User: The target is a 4'-phosphopantetheinyl transferase domain-containing protein from Chytridiomycetes: MPILGLGTDIIHIPRLRALLSRHPPARFARRILSPSEREAFAAKFANFRLDQPLPLRQDEDSVTQRRVVTFLAARWAAKEAAFKAMYPTWYLKFSDVSIRNVASGGGKPYLDLNPAVAVKTSVSASHVSMSHDGDYAIAQVVFERSS

The starting minibinder is: SDQDIVDEVLDEYIVPLEPLRLEQKAEAAAEGLTPEEAAERVLTKEEIMERAFEKEDELEALLARLQ

The predicted pose of the binder on its target:
Amino acid sequence: MPILGLGTDIIHIPRLRALLSRHPPARFARRILSPSEREAFAAKFANFRLDQPLPLRQDEDSVTQRRVVTFLAARWAAKEAAFKAMYPTWYLKFSDVSIRNVASGGGKPYLDLNPAVAVKTSVSASHVSMSHDGDYAIAQVVFERSS
Amino acid sequence: SDQDIVDEVLDEYIVPLEPLRLEQKAEAAAEGLTPEEAAERVLTKEEIMERAFEKEDELEALLARLQ
């Protein structure tokens, strides 16, 4: 199976945190997450005010704030990596890519490519890996082509 | 709906963030800037996203006026 493309992207978590102190996480999520991803995001953080900017000081609820930022950073990196893996042959939109977990949760995430796009681009398989440490989140995406 | 229109326009506007960054990097390289100098000049993805939020506000204001 030939490799259609490979993409990598890195997000600086503190810079995203600063953006989310000016604009609510829900507003940011609306721009980069697909509808199903937004549902998962809201469910995961159901006890947190996603419709309010993050506090400038990180002394309240800081663990949850970090988890919100890291969740969004990883997915942003993954979608940018997916874009890089396919451009300029095809220009992916953020909504064409969904990062999902197995139904039981906690498992390795997988990349779900919009079926219409997969047909148009002849993608036969999609792969994603995400990690974060310290101030950075990184993602890599590979698309395989059927021929 | 008005929100669907805003979402479609913003999806077209936001999605190619990496091409914009690549153009900015190419311009810096053509001017002979080092990678460090280029990094100070190129907008971050967060700055580009903030510009996208400004565009969203403009579109929402325009659509509200048309109602």

Where does it sit?

Model: Binder helices 1 and 3 cover a site combining the target's basic R15, R22, R27, R30 and R31, aromatic F28, W76, F83, Y87 and F94, and acidic D9 and E80. All structures and binding changes here are computed, not measured.

User: Rate E56L for binding. Binder E56, in helix 3, forms a salt bridge with target R27.

Model: Harmful, most likely. No reliable pose emerges, but leucine cannot pair with arginine's charge, which may explain it. The start remains the running best.

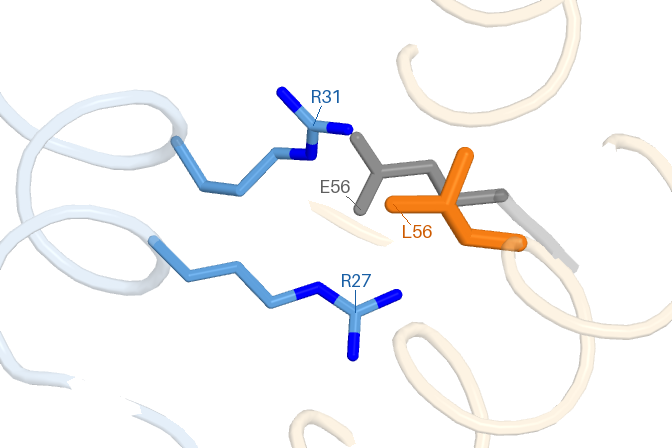
E56L near target R27 and R31, with the old side chain gray, the new one orange and target residues blue. The close-ups each come from a single predicted structure, whose polar contacts are dashed; the description keeps to bonds found in a majority of the models.

User: Is K45Y expected to enhance or reduce affinity? In helix 3, K45 pairs with target D9, hydrogen-bonds to I10's backbone and touches W76 and E80.

Model: Expected to reduce it. Tyrosine hydrogen-bonds to target D9, but the salt bridge and backbone bond go. Binder E46 and E50 also lose packing, so the ring may be too bulky.

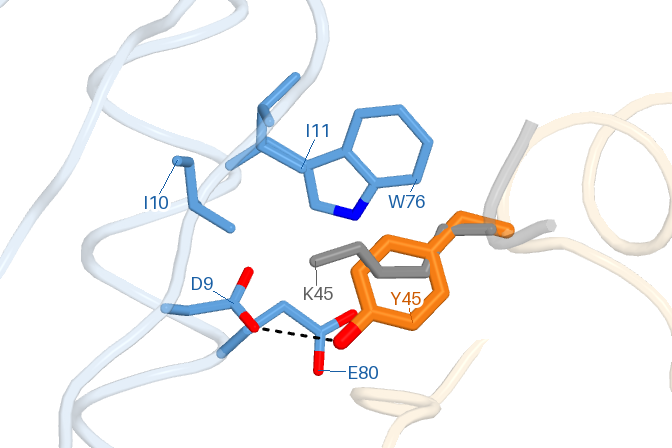
K45Y with target D9, I10, W76 and E80.

User: Classify E50L+F53L. E50 touches target L19 and bonds to R22 and H23; F53 lies against H23, R27, F28 and R31.

Model: Affinity-reducing, by prediction. Binder L50 merely rests against target R22, and L53 misses F28. Either the lost polar bonds or the lost aromatic contact could be responsible.

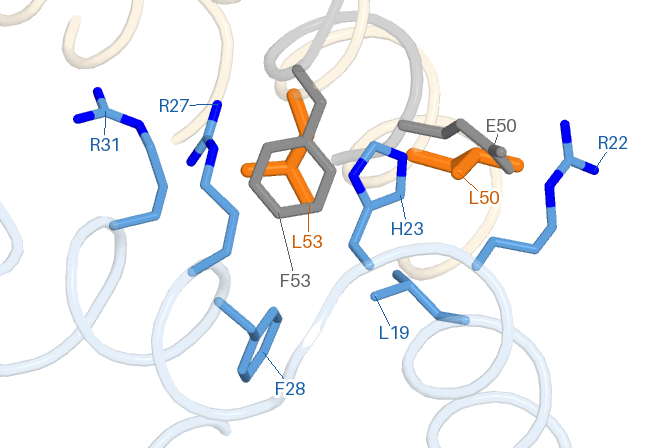
E50L+F53L with target R22, H23 and F28.

User: Would I regret ordering D7W+V15Q+K45M+E50L? D7 pairs with target R30 and R31, V15 grazes F83 and F94, and K45 and E50 pair with D9 and R22.

Model: Probably; predicted binding gets far worse, with no trustworthy pose. Removing several charge pairs together is a plausible cause.

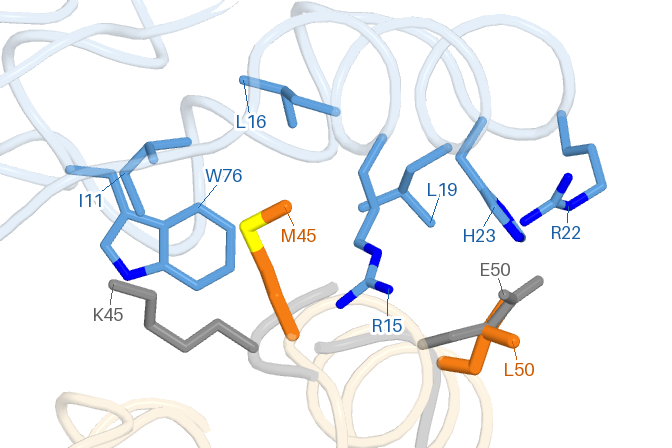
K45M+E50L with target R22, H23 and W76.

User: Rate I14V+E46T+F53N+E56D. I14 touches target R31 and F94, E46 pairs with R15, and F53 and E56 meet R27.

Model: Very harmful, most likely. The pose is uncertain; every side chain shrinks, so they may collectively fall short of the target.

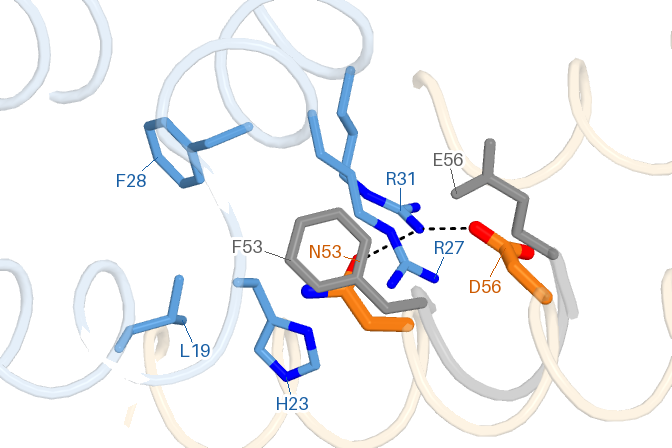
F53N+E56D with target R27, F28 and R31.

User: Is F53Y, at the ring beside target F28, expected to enhance or reduce affinity?

Model: Expected to do neither. Tyrosine trades packing against target F28 for a hydrogen bond to its backbone, apparently an even exchange. The start still stands.

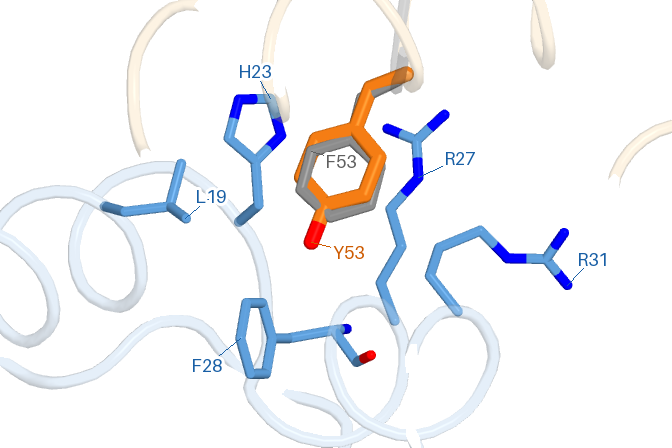
F53Y with target H23, R27, F28 and R31.

User: Classify Q3G+V15I+T44Y+E46Y. Q3 touches target R30, V15 grazes F83 and F94, loop residue T44 grazes R15, and E46 contacts R15 and W76.

Model: Predicted to be affinity-reducing. Both tyrosines lie against target R15, but its salt bridge disappears, as does the binder's position 3 contact. The added packing seemingly cannot compensate.

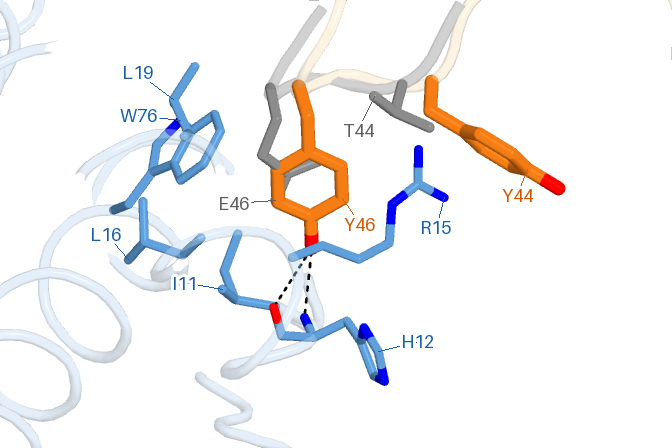
T44Y+E46Y with target R15, L16 and W76.

User: Would I regret K45M+M49W+E50H+D57E? M49 sits against target L19, F28 and R31; K45, E50 and D57 pair with D9, R22 and R27.

Model: Probably; modelled binding gets worse. Binder W49 additionally reaches target I32 and W76, and E57 holds R27, but the D9 and R22 bridges vanish. Those losses, or crowding by tryptophan, may be the cost.

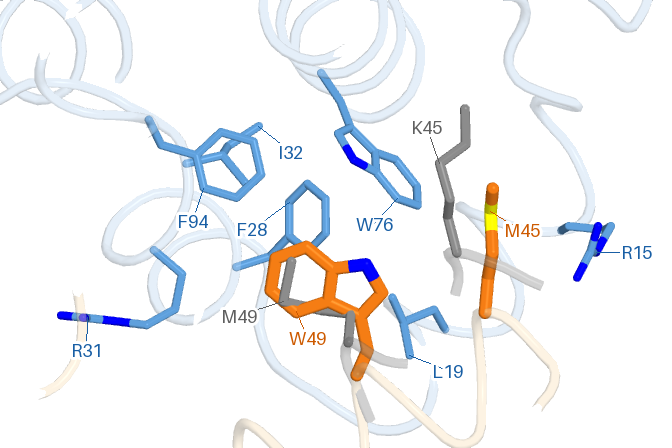
M49W+K45M with target F28, I32 and W76.

User: Rate I14L+E18L, in helix 1. I14 touches target R31 and F94; E18 pairs with K84 but lies near D9 and E80.

Model: Strongly beneficial, most likely, and this becomes the running best. Binder L18 settles against target F83 and F94, while L14 makes only glancing contact. Binder D11, E12 and V15 engage target S95, K93 and Y91. Exchanging acid repulsion for hydrophobic packing plausibly explains it, though neither replacement is tested alone.

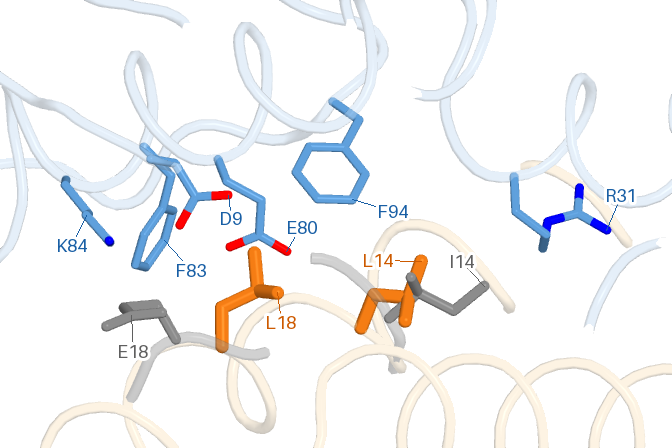
I14L+E18L with target E80, F83, K84 and F94.

User: Is L22F expected to enhance or reduce affinity? Binder L22 now touches target F83, K84 and Y87.

Model: Neither is expected, so leucine stays. The ring meets the same residues, suggesting that extra bulk adds little.

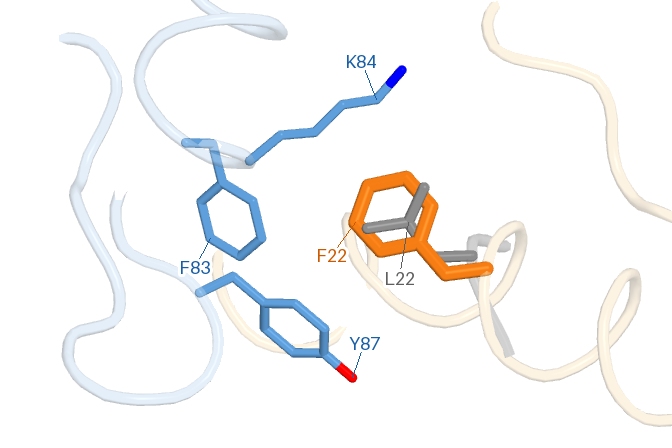
L22F with target F83, K84 and Y87.

User: Classify Q3N+L10M+E50F+E60L. Q3 touches target R30, L10 touches R31, E50 bonds to R22 and H23, and E60 grazes R30.

Model: Neutral in the prediction, so none is kept. Binder N3 makes a backbone hydrogen bond with target R30, M10 retains R31, and L60 has no lasting contact. Binder F50 covers target L19, R22 and H23, perhaps offsetting its lost polar bonds.

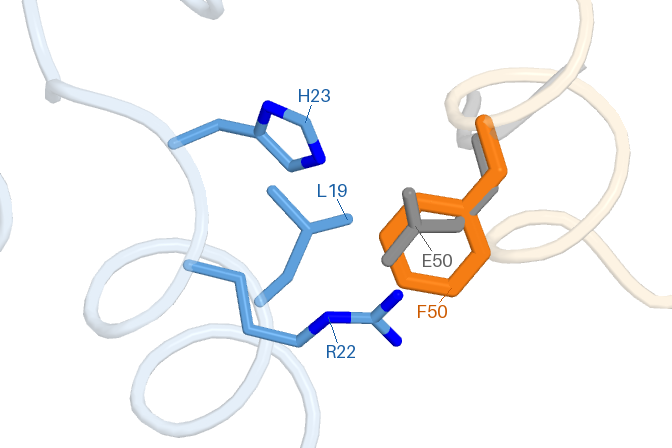
E50F with target L19, R22 and H23.

User: Would I regret F53L alone? F53 still lies against target H23, R27, F28 and R31.

Model: Probably; computed binding gets worse. Leucine keeps the other contacts but never reaches target F28. Since tyrosine is tolerated, this spot seems to favor a ring long enough to engage that residue.

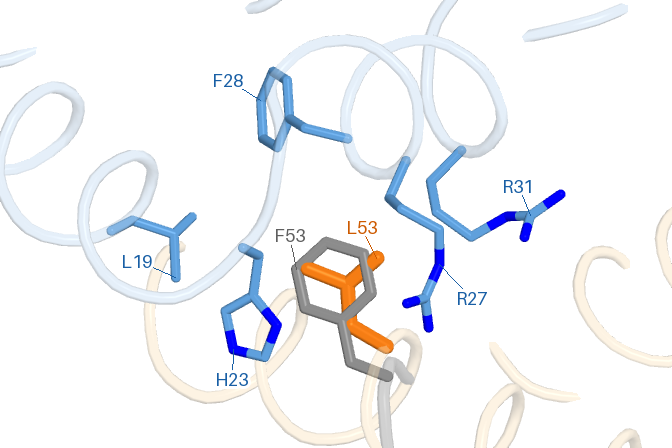
F53L with target H23, R27, F28 and R31.

User: Rate L14I+P16E+L20E+L22E. L14 grazes target R31 and F94, L22 touches F83, K84 and Y87, and P16 and L20 have no steady partners.

Model: Beneficial, most likely; this is the new running best. The restored binder I14 packs against target R31 and F94, E22 keeps only Y87, and E16 and E20 remain unengaged. Binder R21 gains a bridge to target E80, though binder K25 nears the like-charged target K84. Firmer packing or a more regular helix without that proline could contribute; the round cannot separate them.

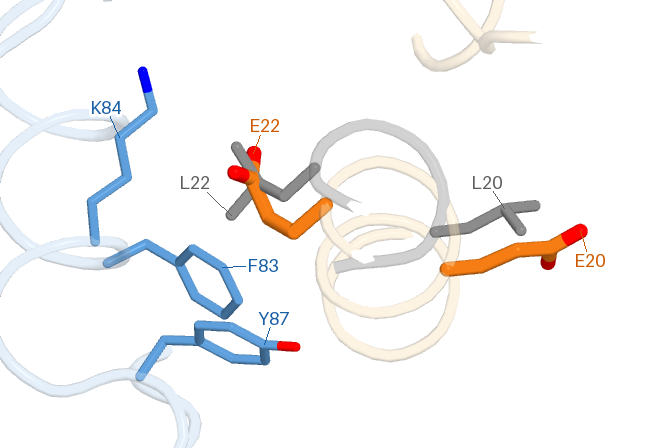
L20E+L22E with target F83, K84 and Y87.

User: Is P19V expected to enhance or reduce affinity? Binder P19 touches target F83, Y87 and Y91.

Model: Expected to enhance it, and it joins the running best. Valine meets the same rings, and binder M49 regains target R31, so the contacts explain little. Valine restores the backbone NH that proline lacks, which may steady helix 1.

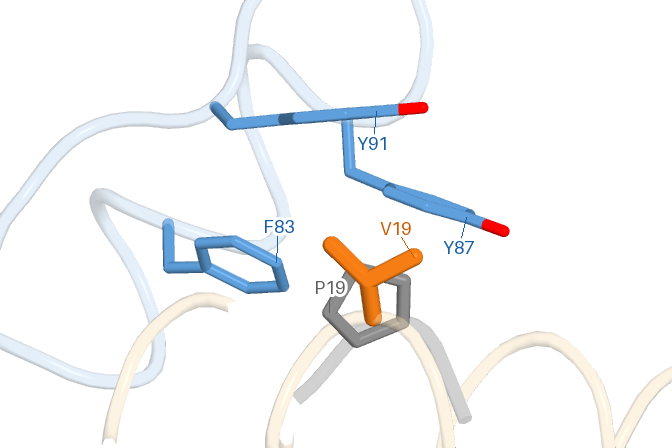
P19V with target F83, Y87 and Y91.

User: Classify Q3D+L18I. Q3 rests on target R30, and L18 on F83 and F94.

Model: Predicted neutral, and not adopted. Binder I18 keeps both aromatic partners. Binder D3, E56 and E60 pair with target R30, and binder D7 with target R38, but such bridges may be too exposed to add much.

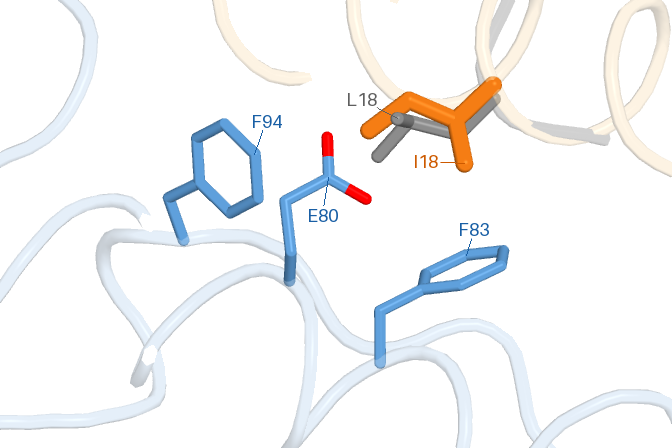
L18I with target E80, F83 and F94.

User: Would I regret Q3D+K45N? Q3 touches target R30; K45 pairs with D9 and touches I11, W76 and E80.

Model: Not really; predicted binding is about unchanged, and the running best stays. Binder D3 bridges to target R30, while N45 keeps only W76. The effects may cancel, or the D9 bridge may be dispensable here.

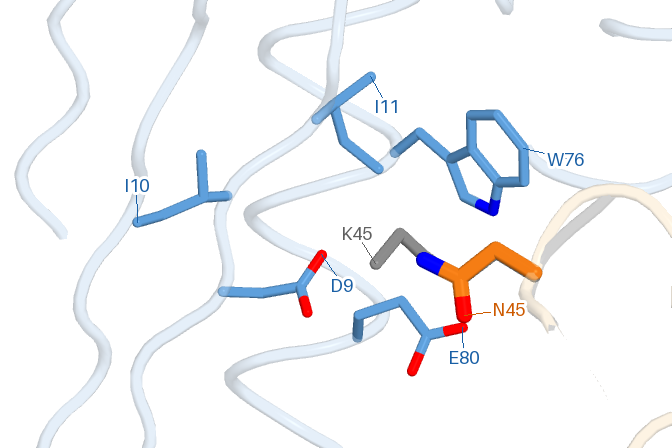
K45N with target D9, I11, W76 and E80.

User: Which design is best overall?

Model: The one carrying P16E+E18L+P19V+L20E+L22E, with a confident modelled interface and far better predicted binding than the start: SDQDIVDEVLDEYIVELLVEREEQKAEAAAEGLTPEEAAERVLTKEEIMERAFEKEDELEALLARLQ

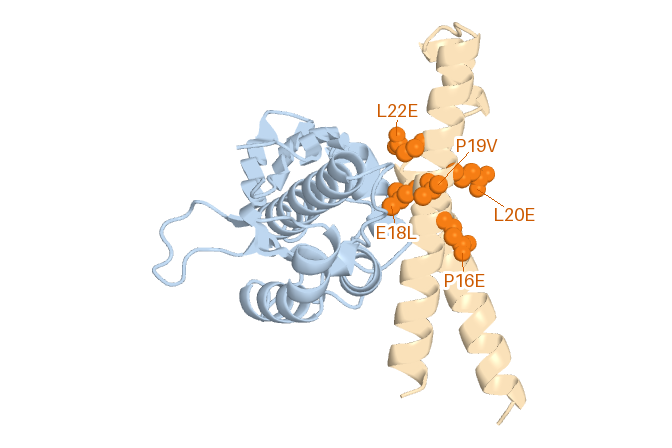
The final complex, with the target pale blue, the binder pale orange and side chains that differ from the start as orange spheres.

User: What does this target want from a binder?

Model: The predictions favor aliphatic side chains on binder helix 1, at positions 14, 18 and 19, against the target's F83, Y87, Y91 and F94. Leucine or isoleucine suits position 18, and valine beats proline at 19.

On helix 3, they favor phenylalanine or tyrosine at 53 and glutamate at 56, facing target R27. The best design also keeps binder M49 against target F28 and W76, and binder D7, E46, E50 and D57 paired with target arginines, though these are never varied alone.

They argue against leucine at binder 53 or 56, tyrosine at 45, removing several salt bridges together, and probably an acid at 18, near target D9 and E80.